Student: The target is a DUF5446 family protein from Bacillus, with this sequence: MSGFVSKDSVLQMLLETETELESAETALTDAVTREKDEKSKAWNERLDLIEKELTELSSCLNSTLMGVKPHEESA

The starting design is an 84-residue minibinder: SAIQRGIDRLKERAKNGSLSENRRTWRDAKNLHRAAQRELRDKALRGEEVPASTIAEILGQLAQILDVLKILVVHQIANLAAMN

Backbone model:
Amino acid sequence: MSGFVSKDSVLQMLLETETELESAETALTDAVTREKDEKSKAWNERLDLIEKELTELSSCLNSTLMGVKPHEESA
Amino acid sequence: SAIQRGIDRLKERAKNGSLSENRRTWRDAKNLHRAAQRELRDKALRGEEVPASTIAEILGQLAQILDVLKILVVHQIANLAAMN
């Protein structure tokens, strides 16, 4: 158990603590940017998949409901 | 102490916060960290020697606040990943 710590040692510890705080803030900023980029990419991919699924459903529905062969659509 | 009570509240808020709640908790954690830093700096500048027990207490508080910030990083990443 030490009794006292010098002023210079305390000021150095405060500098190190501020550096750690800055590192945490940088880590959060970088992580948020990374997640936003990954989320945007995943969202766009999901939208593309949904559009594909809707197109397939629309095509299937038209075929089923109309019961129409390709040549019957021409006039 | 007032700083320790603030730390305890921050820890509780960090357990189950939304994205916006955690942004506020982050801001409050930074402000408390700076308040604890000011207290330590003021004690050091007022005296030529600072009792080691006082230093250990405040450094322990600074470490606890940094732990809350690290927890918030993990939780905010999870909150962002869960958004559609």
């Amino acid at each position: 158990m030490s009794g006292f710590v010098s002023k210079d040692s305390v000021l150095q510890m405060l500098l190190e603590t501020e550096t750690e705080l800055e590192s945490a803030e940088t880590a959060l900023t970088d992580a948020v940017t990374r997640e936003k980029d990954e989320k945007s990419k995943a969202w766009n991919e999901r939208l593309d998949l949904i559009e594909k699924e809707l197109t397939e459903l629309s095509s299937c529905l038209n075929s089923t409901l109309m019961g129409v062969k390709p040549h019957e659509e021409s006039a | 102490s007032a700083i320790q009570r603030g730390i305890d509240r921050l820890k509780e808020r960090a357990k189950n916060g939304s994205l916006s709640e955690n942004r506020r908790t982050w801001r409050d954690a930074k402000n408390l960290h700076r308040a604890a830093q000011r207290e330590l700096r003021d004690k050091a500048l007022r005296g030529e020697e600072v009792p080691a027990s006082t230093i250990a207490e405040i450094l322990g508080q600074l470490a606890q606040i940094l732990d809350v910030l690290k927890i918030l990083v993990v939780h905010q990443i999870a909150n962002l990943a869960a958004m559609n």

What does the site look like?

Tutor: It is mostly helical. The target's Val10, Leu14, Leu21 and Leu28 form a hydrophobic stripe, bordered by Glu18 and Glu25. At one end is a short strand containing Phe4 and Val5, and at the other is Lys39. The binder lays its second and third helices along the stripe and pairs a short strand with the target's. All the structures and binding effects we discuss are computed, not measured.

Student: What happens with tryptophan in place of the binder's Asn84?

Tutor: Asn84 ends the chain and only grazes the target's Lys39. Predicted affinity stays about the same. The tryptophan rests against Lys39, but the binder's Ala81 and Met83 lose their backbone hydrogen bonds to that lysine, so gain and loss may cancel. The mutation is not kept.

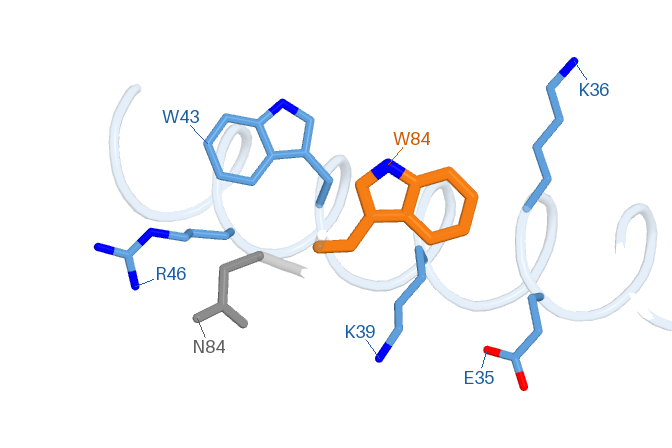
Tryptophan (orange) in place of Asn84 (gray), with target residues in blue, including Lys39 and Trp43. In every panel, a dashed line is a polar contact in that particular model; the description keeps to bonds found in a majority of the models.

Student: And lysine in place of Arg34?

Tutor: Arg34, on the binder's second helix, forms a salt bridge with the target's Glu18. The variant is predicted to bind about as well as the start, so arginine stays. Lysine keeps the charge but makes no lasting target contact, which suggests that this salt bridge contributes little.

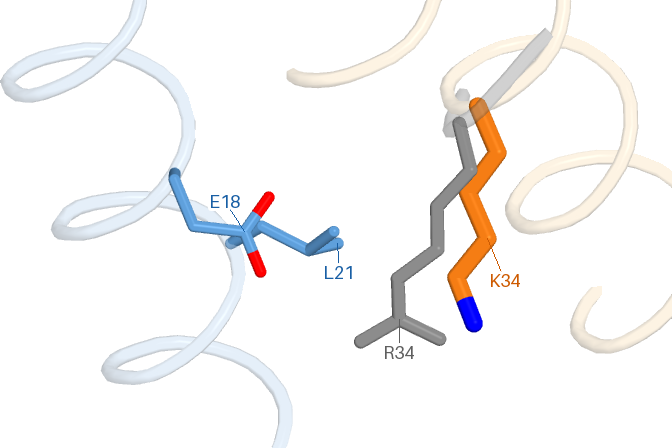
Lysine in place of Arg34, with the target's Glu18 and Leu21.

Student: What about isoleucine in place of its neighbour, His33?

Tutor: His33 lies against the target's Thr17 and Leu21. Predicted affinity decreases, and the mutation is dropped. No reliable bound arrangement emerges, so there are no new contacts to inspect. Perhaps a branched aliphatic side chain cannot reproduce the fit of a flat, polar ring beside threonine.

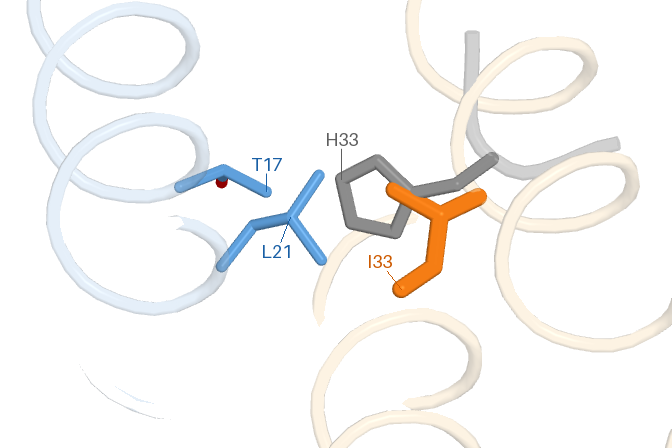
Isoleucine in place of His33, with the target's Thr17 and Leu21.

Student: How does proline in place of Ala82 fare?

Tutor: Ala82, at the end of the binder's third helix, just brushes the target's Lys39. Proline is predicted to weaken binding, and the binder's placement becomes uncertain. Proline lacks the amide hydrogen used in helical bonding, so it may distort the neighbouring backbone that bonds to Lys39. Alanine stays.

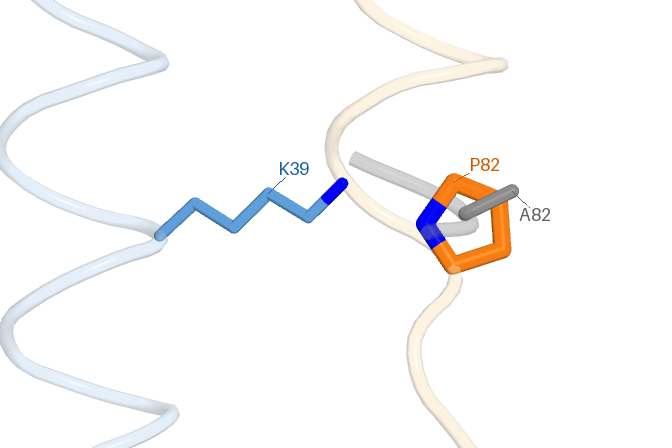
Proline in place of Ala82, with the target's Lys39.

Student: What does alanine in place of Glu49 do?

Tutor: Glu49 sits in the binder's strand, against the target's Phe4. There is no appreciable change in predicted affinity. Alanine still touches Phe4, so that contact probably needs neither the charge nor the length of glutamate. The start remains the best design so far.

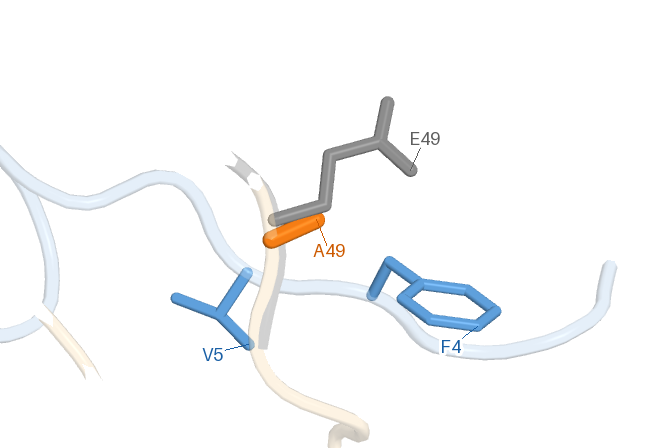
Alanine in place of Glu49, with the target's Phe4 and Val5.

Student: And methionine in place of Trp26?

Tutor: Trp26, on the binder's second helix, covers the target's Ala24, Glu25 and Leu28. This variant is predicted to bind worse and is set aside. Its complex is too uncertain to read, but a thin, flexible methionine plausibly cannot cover the surface that the broad indole ring does.

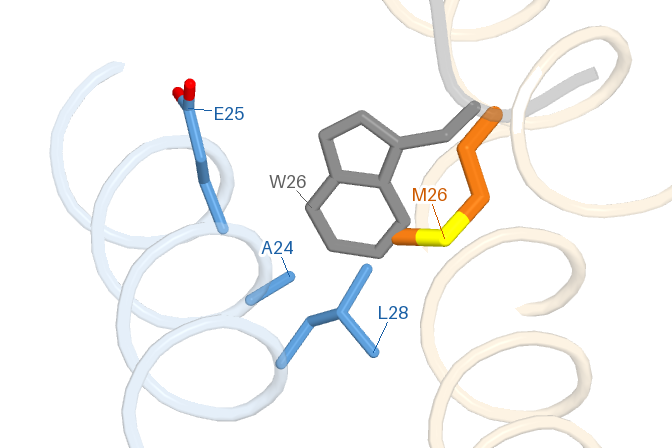
Methionine in place of Trp26, with the target's Ala24, Glu25 and Leu28.

Student: What about isoleucine in place of Gln76?

Tutor: Gln76, on the binder's third helix, hardly reaches the target's Leu28. Predicted affinity increases, making this the best design so far. Isoleucine packs against Leu28, and a nonpolar side chain likely suits that leucine better than an amide does. Farther away, the binder's His33 gains a hydrogen bond to the target's Thr17, which the binder's Gln37 now touches too. Ile76 is carried forward.

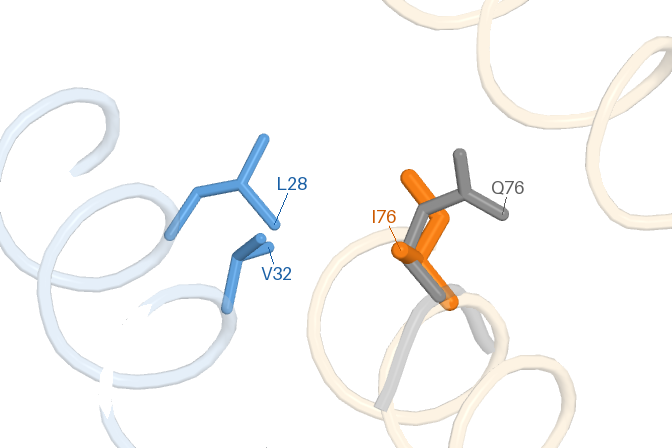
Isoleucine in place of Gln76, with the target's Leu28 and Val32.

Student: What comes of alanine in place of the binder's Arg5?

Tutor: Arg5 is on the first helix and has no persistent contact with the target. Predicted binding is essentially level with the best design so far. Alanine makes no steady contact either, as seems reasonable so far from the interface, and it is not adopted.

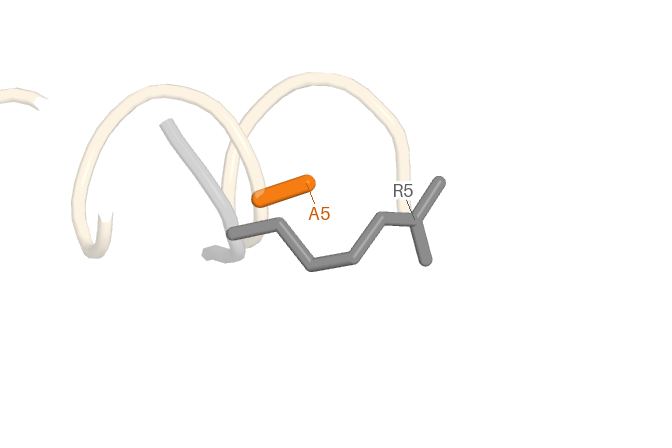
Alanine in place of Arg5, with no target residue near enough to draw.

Student: And tryptophan in place of Ala44?

Tutor: Ala44, on the binder's second helix, sits against the target's Val10. Predicted affinity decreases sharply, and no trustworthy complex results. The likely cause is crowding: where a methyl group already meets the target, an indole could force the helices apart. Alanine is retained.

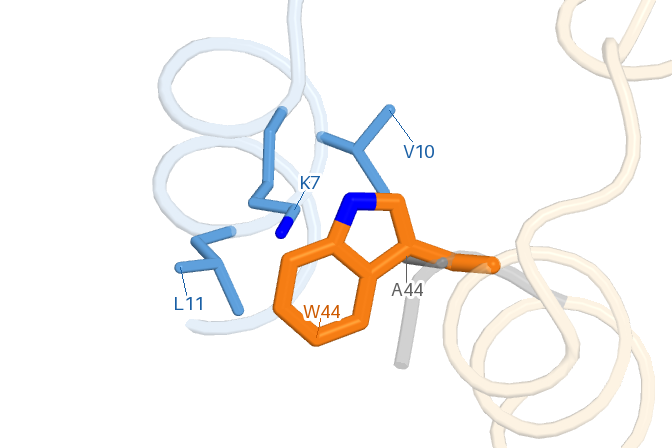
Tryptophan in place of Ala44, with the target's Lys7, Val10 and Leu11.

Student: How about tyrosine in place of Arg41?

Tutor: Arg41, on the same binder helix, leans on the target's Leu14. The mutation leaves predicted affinity about where it is and is not kept. Tyrosine reaches the target's Leu11 as well as Leu14, while the binder's Ala52 stops packing against the target's Gly3. Those changes may offset each other.

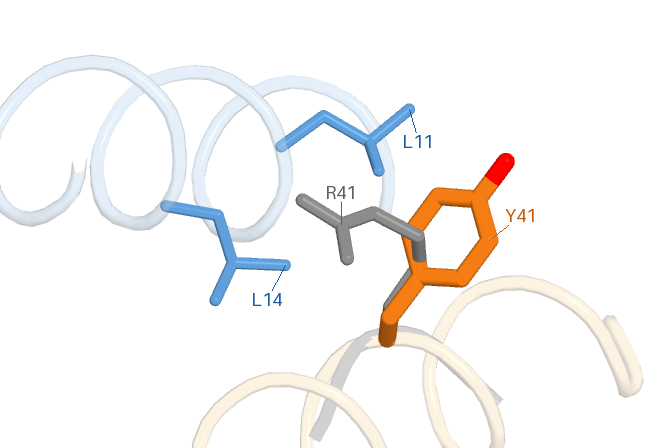
Tyrosine in place of Arg41, with the target's Leu11 and Leu14.

Student: What does glutamine in place of Glu49 do?

Tutor: The binder's glutamate still rests on the target's Phe4. This variant is predicted to bind neither better nor worse, so Glu49 stays. Glutamine keeps the contact, as alanine does, suggesting that Phe4 mainly meets the atoms near the backbone that all three share.

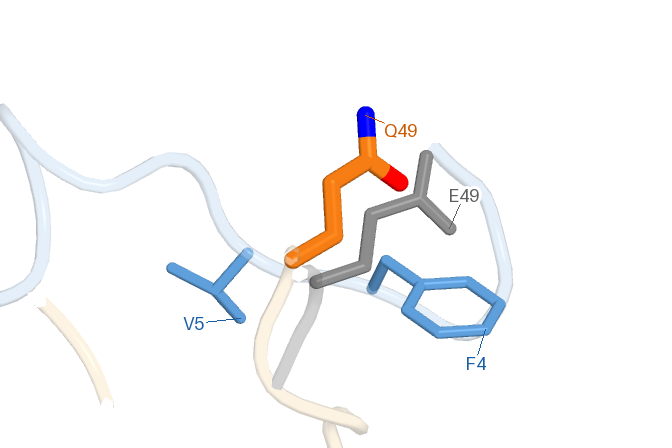
Glutamine in place of Glu49, with the target's Phe4 and Val5.

Student: And phenylalanine in place of Leu40?

Tutor: Leu40, on the binder's second helix, contacts the target's Val10 and Leu14. The mutation is predicted to weaken binding and is dropped. The binder cannot be placed with confidence, so the reason is a guess: both residues are hydrophobic, but the larger, rigid ring may not fit the space leucine occupies.

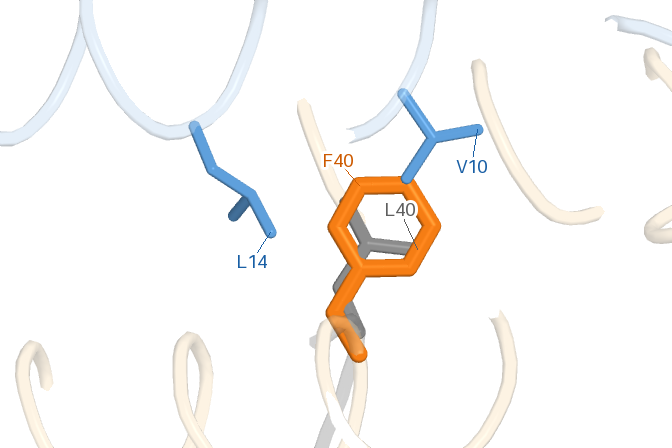
Phenylalanine in place of Leu40, with the target's Val10 and Leu14.

Student: What happens with methionine in place of Gln37?

Tutor: Gln37, a turn away on that binder helix, touches the target's Leu14 and Thr17 and hydrogen-bonds to its Glu18. There is a large decrease in predicted affinity, with no dependable picture of the complex. Methionine is similar in size but cannot donate a hydrogen bond, so it may leave Glu18 partly buried and short of a partner. Glutamine stays.

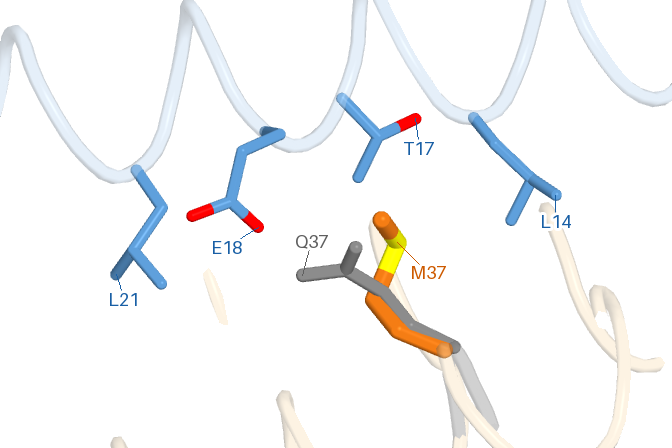
Methionine in place of Gln37, with the target's Leu14, Thr17, Glu18 and Leu21.

Student: And valine in place of Ile55?

Tutor: Ile55, early in the binder's third helix, packs against the target's Val5 and Val10. Predicted affinity increases greatly, and Val55 joins Ile76 in the best design so far. Valine keeps the contact with Val5 but no longer reaches Val10. The contacts alone don't explain the gain, though a smaller side chain might let the neighbouring strands settle together more comfortably.

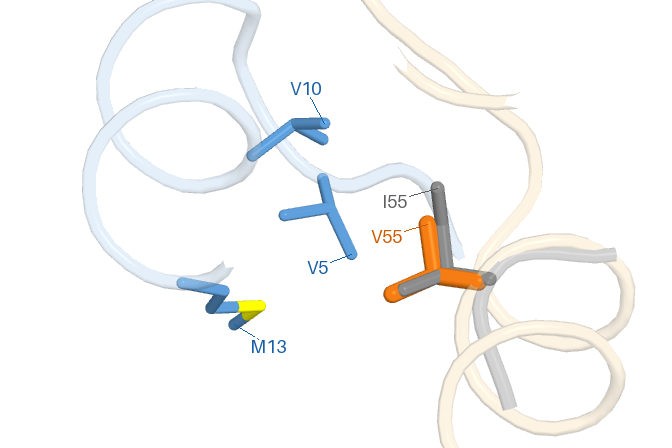
Valine in place of Ile55, with the target's Val5, Val10 and Met13.

Student: What about asparagine in place of Val50?

Tutor: Val50, in the binder's strand, makes a backbone hydrogen bond with the target's Val5 and touches its Val10. Predicted affinity hardly moves, and valine is retained. Asparagine preserves the backbone bond but loses Val10, which the binder's Val55 now contacts. The strand pairing may matter more than the side chain, or Val55 may compensate.

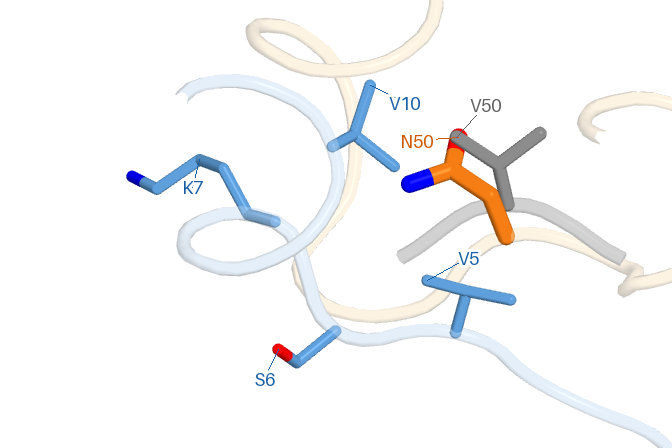
Asparagine in place of Val50, with the target's Val5, Ser6, Lys7 and Val10.

Student: How does aspartate in place of Pro51 fare?

Tutor: Pro51, also in the binder's strand, lies against the target's Phe4. The variant is predicted to bind about equally well and is not carried forward. Aspartate only skims the target's Gly3 and Phe4, so close packing from this position seems dispensable.

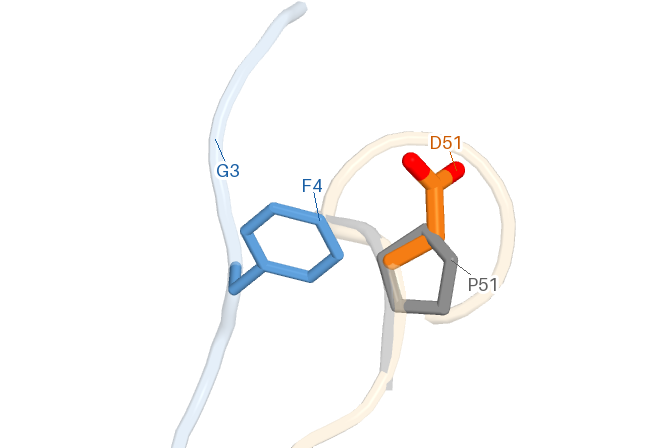
Aspartate in place of Pro51, with the target's Gly3 and Phe4.

Student: And histidine in place of Val73?

Tutor: Val73, on the binder's third helix, contacts the target's Leu28. Histidine is predicted to strengthen binding, and it is kept. It holds on to Leu28 and also reaches the target's Ala27, so the benefit probably comes from its ring covering more of the target helix.

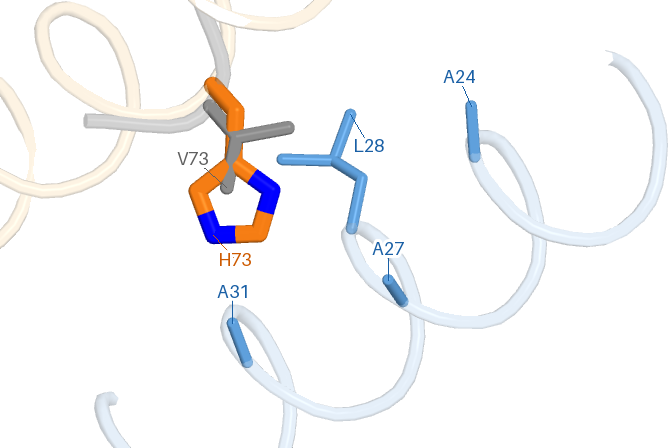
Histidine in place of Val73, with the target's Ala24, Ala27, Leu28 and Ala31.

Student: Which design ranks highest overall?

Tutor: The one with valine in place of Ile55, histidine in place of Val73 and isoleucine in place of Gln76. It is predicted to bind far better than the start, and its interface is modelled with confidence. Its sequence is: SAIQRGIDRLKERAKNGSLSENRRTWRDAKNLHRAAQRELRDKALRGEEVPASTVAEILGQLAQILDVLKILHVHIIANLAAMN

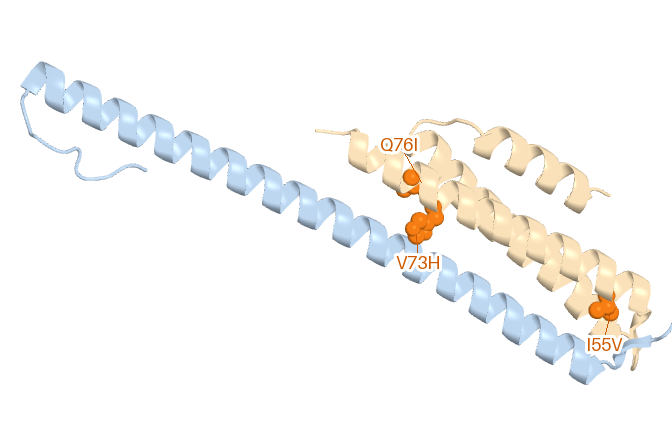
The whole final complex, with the target pale blue, the binder pale orange, and the binder's Val55, His73 and Ile76 side chains as orange spheres.

Student: So what does this target want from a binder?

Tutor: The predictions favor side chains sized to fit the hydrophobic stripe. Near the target's Val5, Val10 and Leu14, that means modest nonpolar residues on the binder: Leu40, Ala44 and Val55. Around the target's Leu28, they favor broader coverage, from the rings of the binder's Trp26 and His73 and its nonpolar Ile76.

In the middle, they favor polar residues that both pack and hydrogen-bond, with the binder's His33 and Gln37 facing the target's Thr17 and Glu18. The binder's strand pairs with the target's Val5 through its backbone and tolerates the single mutations tried at positions 49 to 51.

What the predictions suggest avoiding in the binder is aromatic bulk at 40 or 44, nonpolar replacements for His33 or Gln37, a slimmer side chain at 26, and proline at 82.